Researcher: The target is a DUF4325 domain-containing protein from Clostridium: MKEIIVRDILKSNVAISKDDGDIVFNQIKTEIENKNSILIDFKNIDLINTAFLNNAIGKIYFIPIEKRMDTTVRIVNFPLEVMELLEEVINTAKEKASITEDA

The starting antibody Fv, numbered sequentially along each chain: VH: EVQLQQSGPGLVKPSQTLSLTCAISGDSITRNFVKWNWIRQSPSRGLEWLGRTRYRLRWKNDYAVSVKSRITINPDTSKNQFSLQLNSVTPEDTAVYYCARSDGGKSYDLWGVALDVWGQGTMVTVSS VL: QAVVTQPASVSGSPGQSITISCTGTSSDVGGLENVSWYQQHPGKAPKLIIYETSKRPSGISYRFSGSKSGNTASLTISGLQAEDEANYYCSSIYDVPSFGGGTKVTVL

Predicted starting complex, target first:
Amino acid sequence: MKEIIVRDILKSNVAISKDDGDIVFNQIKTEIENKNSILIDFKNIDLINTAFLNNAIGKIYFIPIEKRMDTTVRIVNFPLEVMELLEEVINTAKEKASITEDA
Amino acid sequence: EVQLQQSGPGLVKPSQTLSLTCAISGDSITRNFVKWNWIRQSPSRGLEWLGRTRYRLRWKNDYAVSVKSRITINPDTSKNQFSLQLNSVTPEDTAVYYCARSDGGKSYDLWGVALDVWGQGTMVTVSS
Amino acid sequence: QAVVTQPASVSGSPGQSITISCTGTSSDVGGLENVSWYQQHPGKAPKLIIYETSKRPSGISYRFSGSKSGNTASLTISGLQAEDEANYYCSSIYDVPSFGGGTKVTVL
Repeated sequence: MKEIIVRDILKSNVAISKDDGDIVFNQIKTEIENKNSILIDFKNIDLINTAFLNNAIGKIYFIPIEKRMDTTVRIVNFPLEVMELLEEVINTAKEKASITEDA
Repeated sequence: EVQLQQSGPGLVKPSQTLSLTCAISGDSITRNFVKWNWIRQSPSRGLEWLGRTRYRLRWKNDYAVSVKSRITINPDTSKNQFSLQLNSVTPEDTAVYYCARSDGGKSYDLWGVALDVWGQGTMVTVSS
Repeated sequence: QAVVTQPASVSGSPGQSITISCTGTSSDVGGLENVSWYQQHPGKAPKLIIYETSKRPSGISYRFSGSKSGNTASLTISGLQAEDEANYYCSSIYDVPSFGGGTKVTVL
């Protein structure tokens, strides 16, 4: 299982921009396309918002199912005080990905 | 060592409320990344997930669309228990009801987590 | 909501291997990204025997193995024993559990 440490990718303890979200997502996408299971580690991230999470995490659900099947993707050390934000981003992304595929 | 013990009446009249309780030993109902589920099983519908509750600094619930208008799941932190209420029952709600745990450990799993511990089951008959 | 299909029954003789299939629909909601298997003896609760397609919980015999190919997951029971006679359910758990109709295993 490959570890993706968000702090190390961003060189910052702040994760609030769409561009930073895309940087993290591109590493995630590469590992999933290589059929690697991953741990996304949020240790030492002090500030997070929906703009970052939509692009870093939400976009994972738009990767075609055949590319991400047989993988495990887990988030560890996520700040509990903003866990609802993560869950809302994920639920919204799942809903949108379902609608897009139907269309 | 983790055990889920169910209790509640096995006979409920139509239009009344079905009410069941699941007591947890060997684990904490407020442990992060754990979800506490209700499932039912009948010959006509098979195994059917009804809903769950979870604690992430506050309680949040998710309910199956088929029962969303009638179901409530209530945690009780002081008793380390969670309950199911299903309102306005009909004979089609006759089933064996189970509580079950989904344990993510210390992680949030993007694809979901299996049901690793189950209660013993409660047969509930809805009949006049 | 995912839809998975299982055969109604499978039988085998003691010591043989049997395989139970679990097939998702080709629809987007029927994917088999994360498959679990449950064993249920009569009058008892389901018991998790395989999670994440091929992993066994602690205490589950190595005689139970899981695999997947395309849109079909498989549970294999090797060295079939009388106590393996039970109902077996596959579940797709993309968001919430979706269960197959179950397969009754008979030991001849």

Modeller: All structures and outcomes here are computed predictions, and real binding may differ.

Researcher: The first step pairs VH R58→D with VH K60→I. What happens?

Modeller: Predicted binding weakens greatly. In CDR-H2, R58 forms a salt bridge with target E84, and K60 lies against the same glutamate. Neither replacement holds a contact, and nearby packing on target L80 and E81 disappears. Removing two positive charges and adding a negative one probably suits this acidic helix poorly. The starting design remains the baseline.

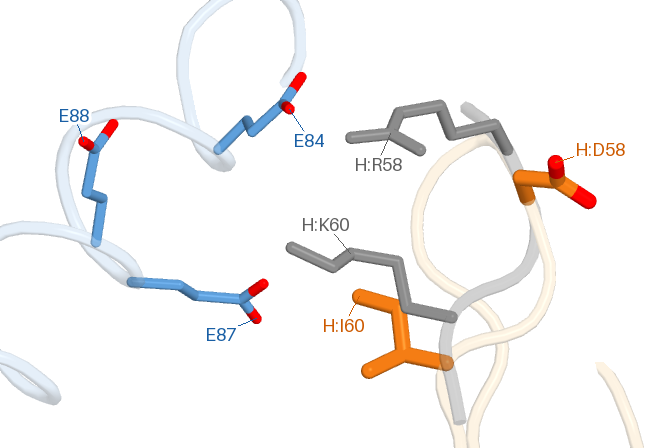
VH R58→D and K60→I near target E84, E87 and E88, with old side chains gray, new ones orange and target residues blue. Dashes in these pictures mark polar contacts in a single prediction; only those that persist from model to model count as bonds in the text.

Researcher: And VH L57→I with VH Y108→R?

Modeller: The pair is predicted to weaken binding sharply. Originally, L57 rests on target L80 and E81, while Y108 in CDR-H3 touches E87 and I90 and hydrogen-bonds to I75, backbone to backbone. The variant cannot be placed reliably, so neither swap can be singled out.

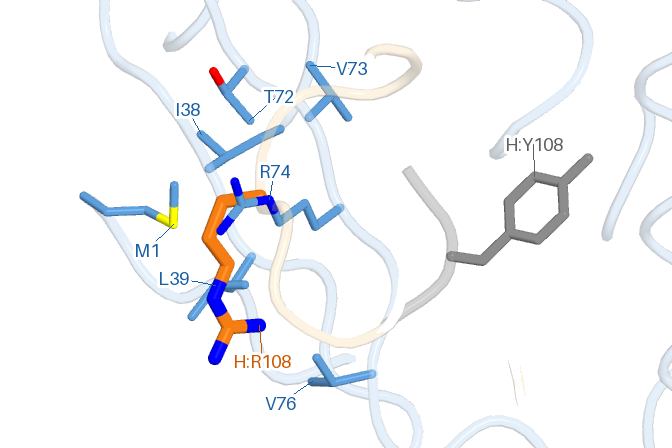
VH Y108→R, overlaid on the baseline pose, near target T72, V73, R74 and V76.

Researcher: What about VH F33→L?

Modeller: Expected binding is far weaker. The CDR-H1 phenylalanine sits against target M83, but with leucine the binding position becomes uncertain. Methionine packs well against aromatic rings, so being hydrophobic may not be enough.

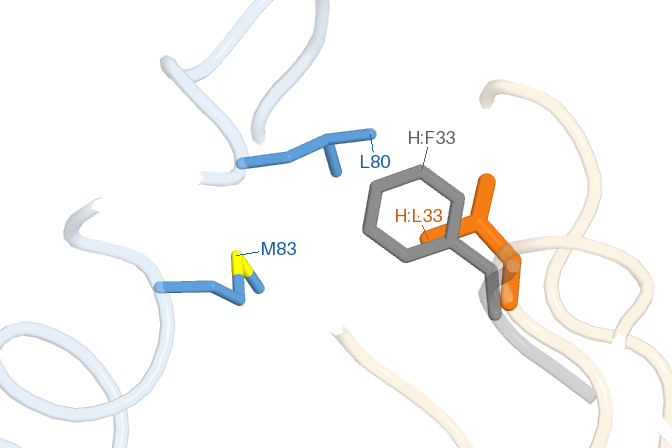
VH F33→L, overlaid on the baseline pose, beside target L80 and M83.

Researcher: What does VH K106→E do?

Modeller: It is predicted to strengthen binding and becomes the baseline. The CDR-H3 lysine only grazes target I75 and V76, and the glutamate grazes V76, which explains little. Elsewhere, VL Y94 gains contacts with target Y61 and K94, so the benefit may be indirect.

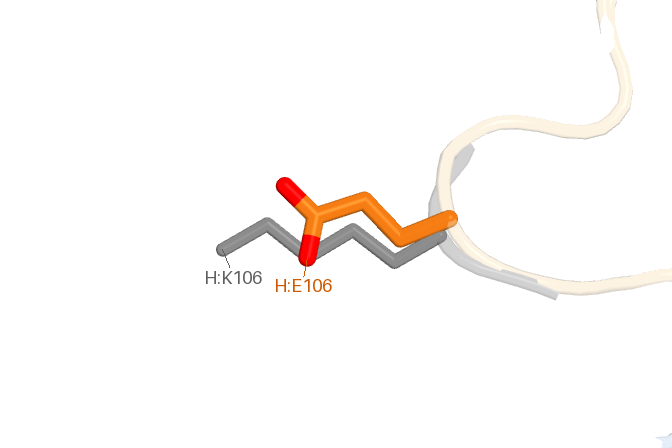
VH K106→E, with no target residue close enough to be drawn.

Researcher: How does VL E52→Q fare?

Modeller: Predicted binding weakens, so E52 stays. This CDR-L2 glutamate forms a salt bridge with target R74, whereas glutamine merely brushes T72. Their shapes are similar, which suggests the charge matters.

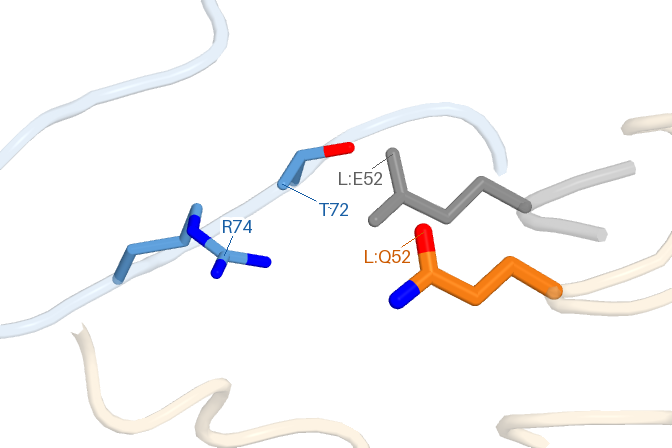
VL E52→Q beside target T72 and R74.

Researcher: And VH F33→A?

Modeller: That is predicted to weaken binding severely. Alanine loses the contact with target M83, and VH K60 lets go of target E84. Together with the leucine result, this points to a need for the ring's size or flat shape.

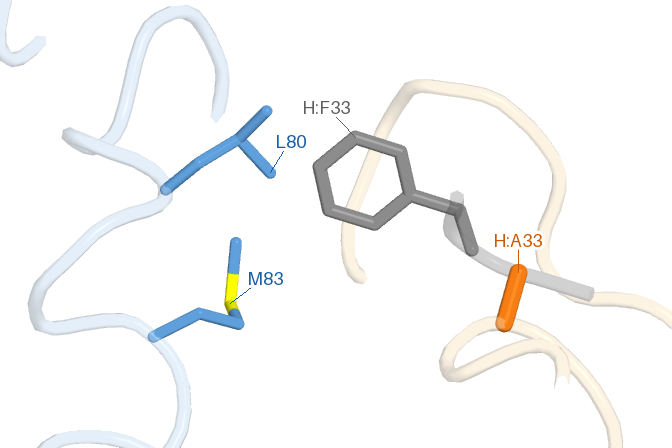
VH F33→A beside target L80 and M83.

Researcher: What comes of VL E33→I with VL V35→A?

Modeller: Together they strengthen predicted binding, and both join the baseline. In CDR-L1, E33 touches target I65 and forms a salt bridge with R68. Isoleucine gives up that bridge and lies against I65 and M69, a plausible hydrophobic match, while VL Y94 gains a hydrogen bond to target R68. Position 35 has no lasting contact either way, but the swaps' contributions cannot be separated.

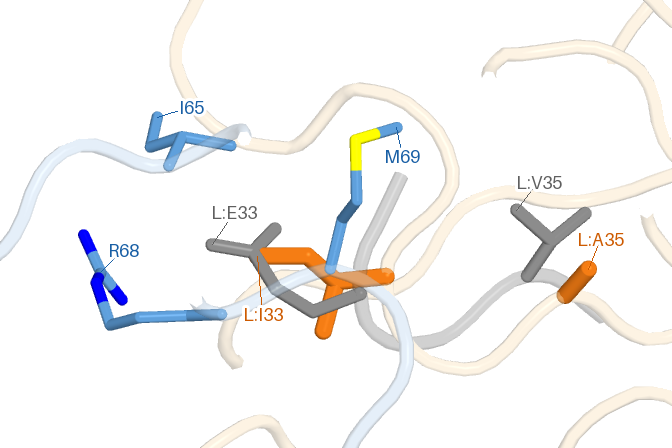
VL E33→I and V35→A with target I65, R68 and M69.

Researcher: What about VH R56→I?

Modeller: Binding is predicted to strengthen, and the swap is kept. This CDR-H2 position trades a salt bridge with target E87 for packing against L80 and M83. Covering those nonpolar side chains may be worth more, especially since VH R54 also pairs with target E87.

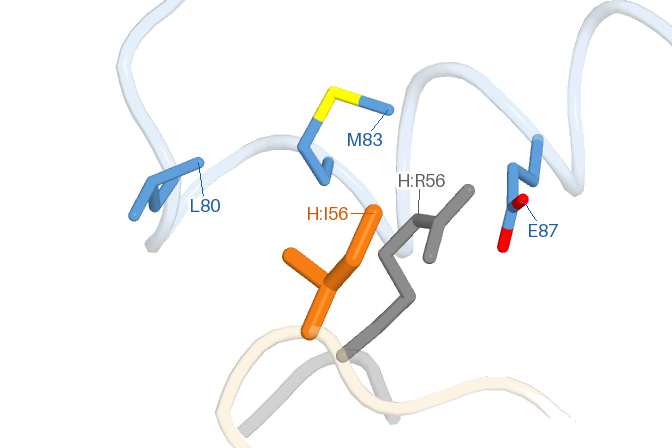
VH R56→I with target L80, M83 and E87.

Researcher: And VH W111→L?

Modeller: Expected binding weakens, so tryptophan stays. From CDR-H3 it contacts target I60, Y61, R68 and V73 and hydrogen-bonds to the T71 backbone. Leucine only skims T71 and T72. It is probably too small for the space, and its side chain cannot donate a hydrogen bond.

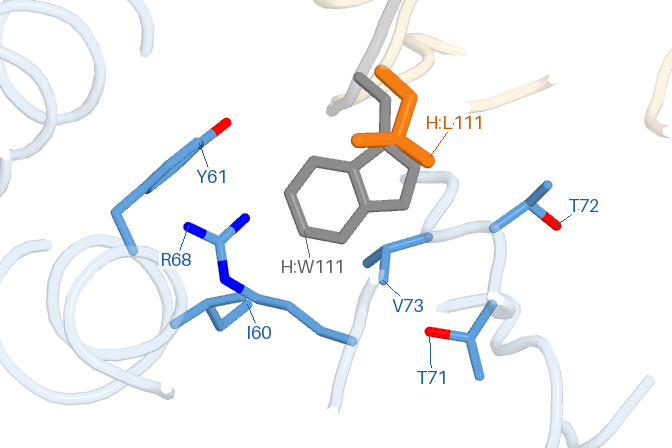
VH W111→L among target I60, Y61, R68, T71, T72 and V73.

Researcher: What happens with VH S107→T?

Modeller: Predicted binding is about the same, and the baseline keeps serine. Both residues rest against target R74, so the extra methyl group seems to add little. VH K60 switches from target E84 to E87 with no evident net cost.

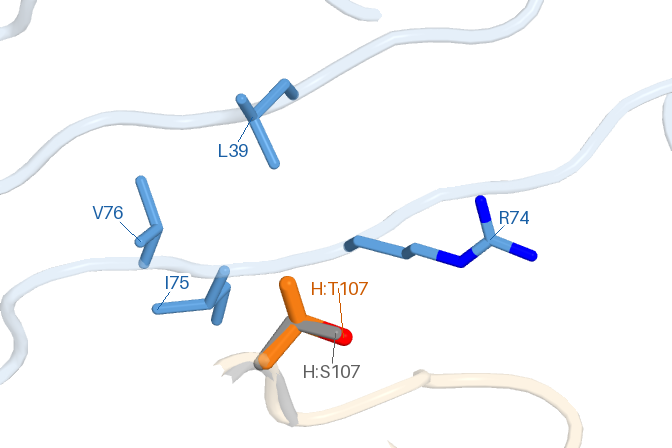
VH S107→T near target R74, I75 and V76.

Researcher: And VH L110→I?

Modeller: It is predicted to weaken binding, so leucine remains. This CDR-H3 residue packs against target Y61, V73 and I75, with backbone hydrogen bonds to Y61 and V73. Isoleucine retains all that and adds I60 and I90, while VH N32 loses target L80 and VH K60 again switches to E87. The contacts give no clear explanation, though branching nearer the backbone may fit less comfortably.

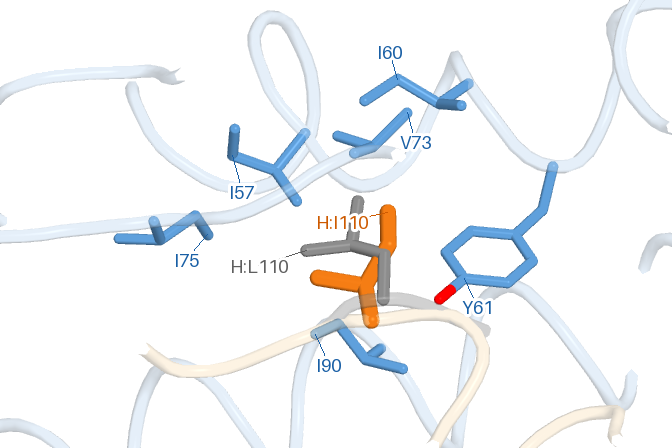
VH L110→I among target I60, Y61, V73, I75 and I90.

Researcher: What about VH L110→Y?

Modeller: Predicted binding becomes far weaker. Tyrosine reaches target I57, I60 and I90 and hydrogen-bonds to the backbone of I57 and G58. However, its own backbone bond to Y61 goes, VH Y108 leaves target M83, and VL Y94 leaves target R68. The bulky ring may displace its neighbours, so touching more residues need not help.

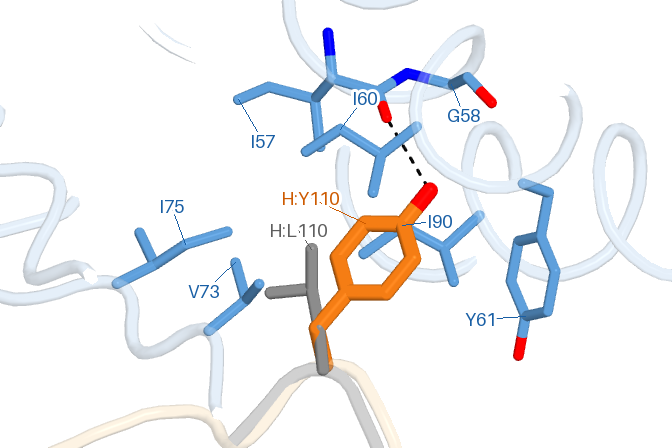
VH L110→Y among target I57, G58, I60, Y61, V73 and I90.

Researcher: How about VH S107→Q with VL Y94→L?

Modeller: The combination is expected to weaken binding and is dropped. Glutamine keeps target R74 and adds V76. In CDR-L3, leucine loses tyrosine's contacts with target Y61 and R68, making only a backbone hydrogen bond to K94. The salt bridges from VL D95 to target K94 and VH K60 to target E84 also vanish. Either swap could be responsible.

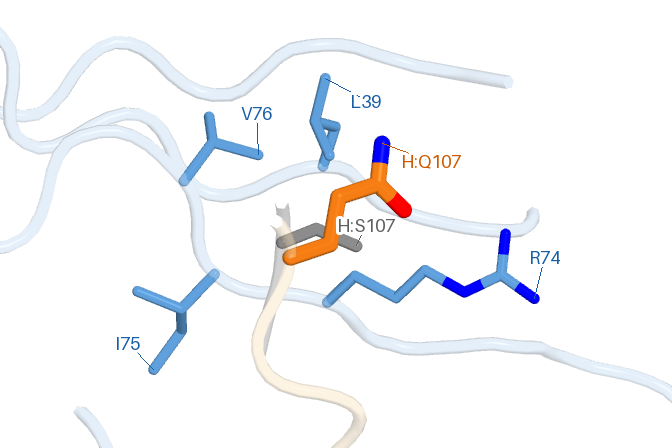
VH S107→Q near target R74, I75 and V76.

Researcher: And VH Y108→I with VH L110→Y?

Modeller: A large weakening of binding is predicted. In the baseline, these residues bond to the backbone of target V73 and I75, and Y108 covers M83, E87 and I90. The variant has no dependable placement. Since L110→Y is very unfavorable alone, this says little about Y108→I.

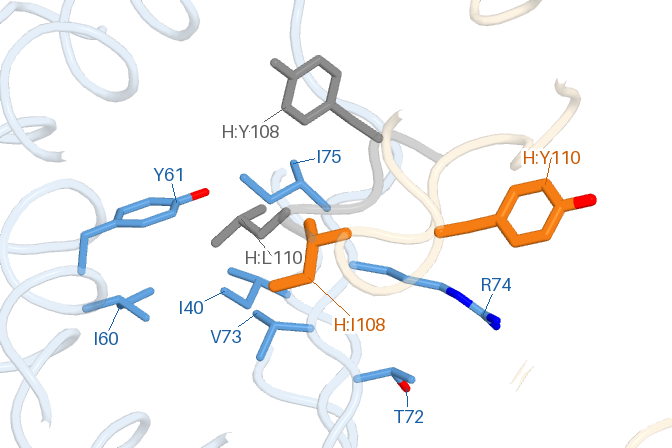
VH Y108→I and L110→Y, overlaid on the baseline pose, near target Y61, V73, R74 and I75.

Researcher: What does VL Y94→D do?

Modeller: Predicted binding hardly changes, and tyrosine stays. Aspartate gives up target Y61 and R68 and only brushes K94, so the tyrosine's contacts appear dispensable. A negative charge near that lysine might offer some compensation.

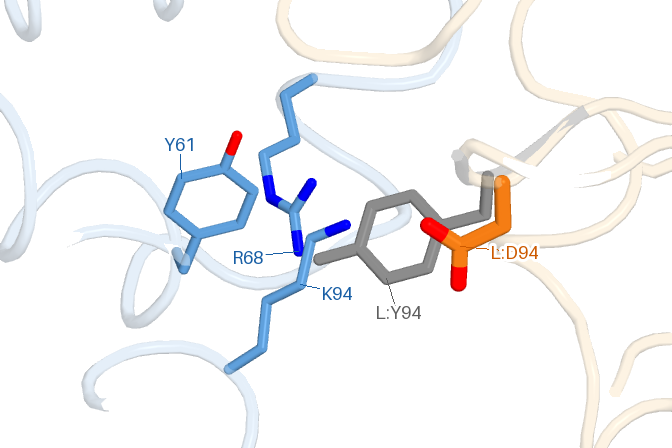
VL Y94→D with target Y61, R68 and K94.

Researcher: And VH L57→F?

Modeller: Expected binding stays roughly level, so leucine is retained. Phenylalanine lies against the same target residues, L80 and E81, while VH I56 loses L80. There seems to be room for a ring, but no net benefit.

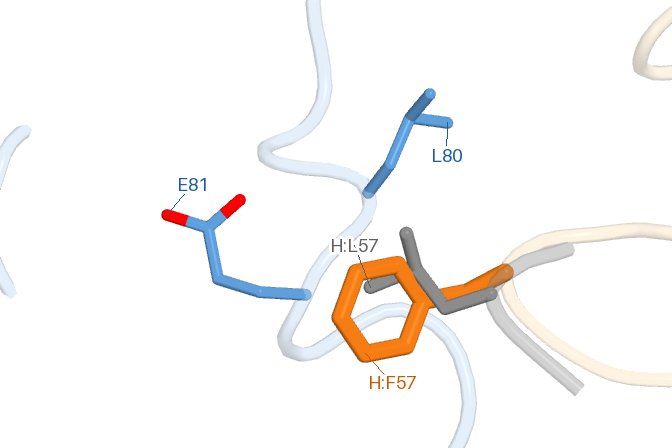
VH L57→F beside target L80 and E81.

Researcher: Which design is best overall?

Modeller: The one carrying VH R56→I and K106→E with VL E33→I and V35→A. It has a confidently modelled interface and is predicted to bind far more strongly than the start: VH: EVQLQQSGPGLVKPSQTLSLTCAISGDSITRNFVKWNWIRQSPSRGLEWLGRTRYILRWKNDYAVSVKSRITINPDTSKNQFSLQLNSVTPEDTAVYYCARSDGGESYDLWGVALDVWGQGTMVTVSS VL: QAVVTQPASVSGSPGQSITISCTGTSSDVGGLINASWYQQHPGKAPKLIIYETSKRPSGISYRFSGSKSGNTASLTISGLQAEDEANYYCSSIYDVPSFGGGTKVTVL

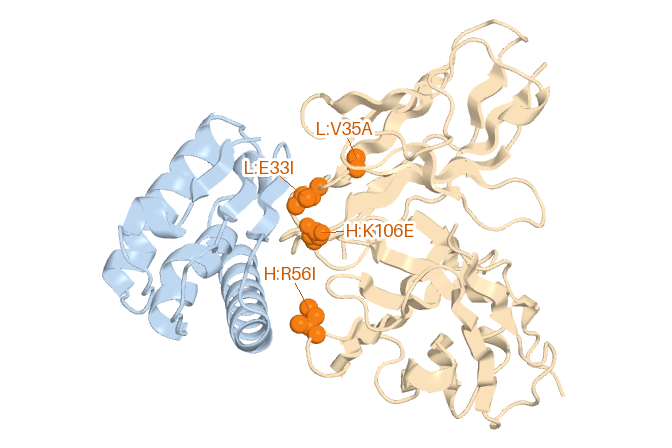
The final complex, with the target pale blue, the binder pale orange and changed side chains as orange spheres.

Researcher: What does this target want from a binder?

Modeller: The predictions favor a CDR-H3 that pairs with the target's backbone at V73 and I75, with leucine at VH 110 and tryptophan at VH 111 fitting the hydrophobic surface around target I60, Y61 and V73. VH Y108 supplies one of those backbone bonds, though its side chain is never changed alone.

Target L80 and M83 favor phenylalanine at VH 33 and isoleucine at VH 56. Isoleucine at VL 33 suits target I65 and M69, with the evidence shared with alanine at VL 35. Around these patches, the predictions favor positive charge from VH R58 and K60, taken together, facing target E84, and glutamate at VL 52 facing target R74. They also prefer glutamate to lysine at VH 106, for unclear reasons.

VH 57, VH 107 and VL 94 tolerate some variation. The changes to avoid are shrinking VH F33 or W111, putting isoleucine or tyrosine at VH 110, and removing the charges that face target E84 and R74.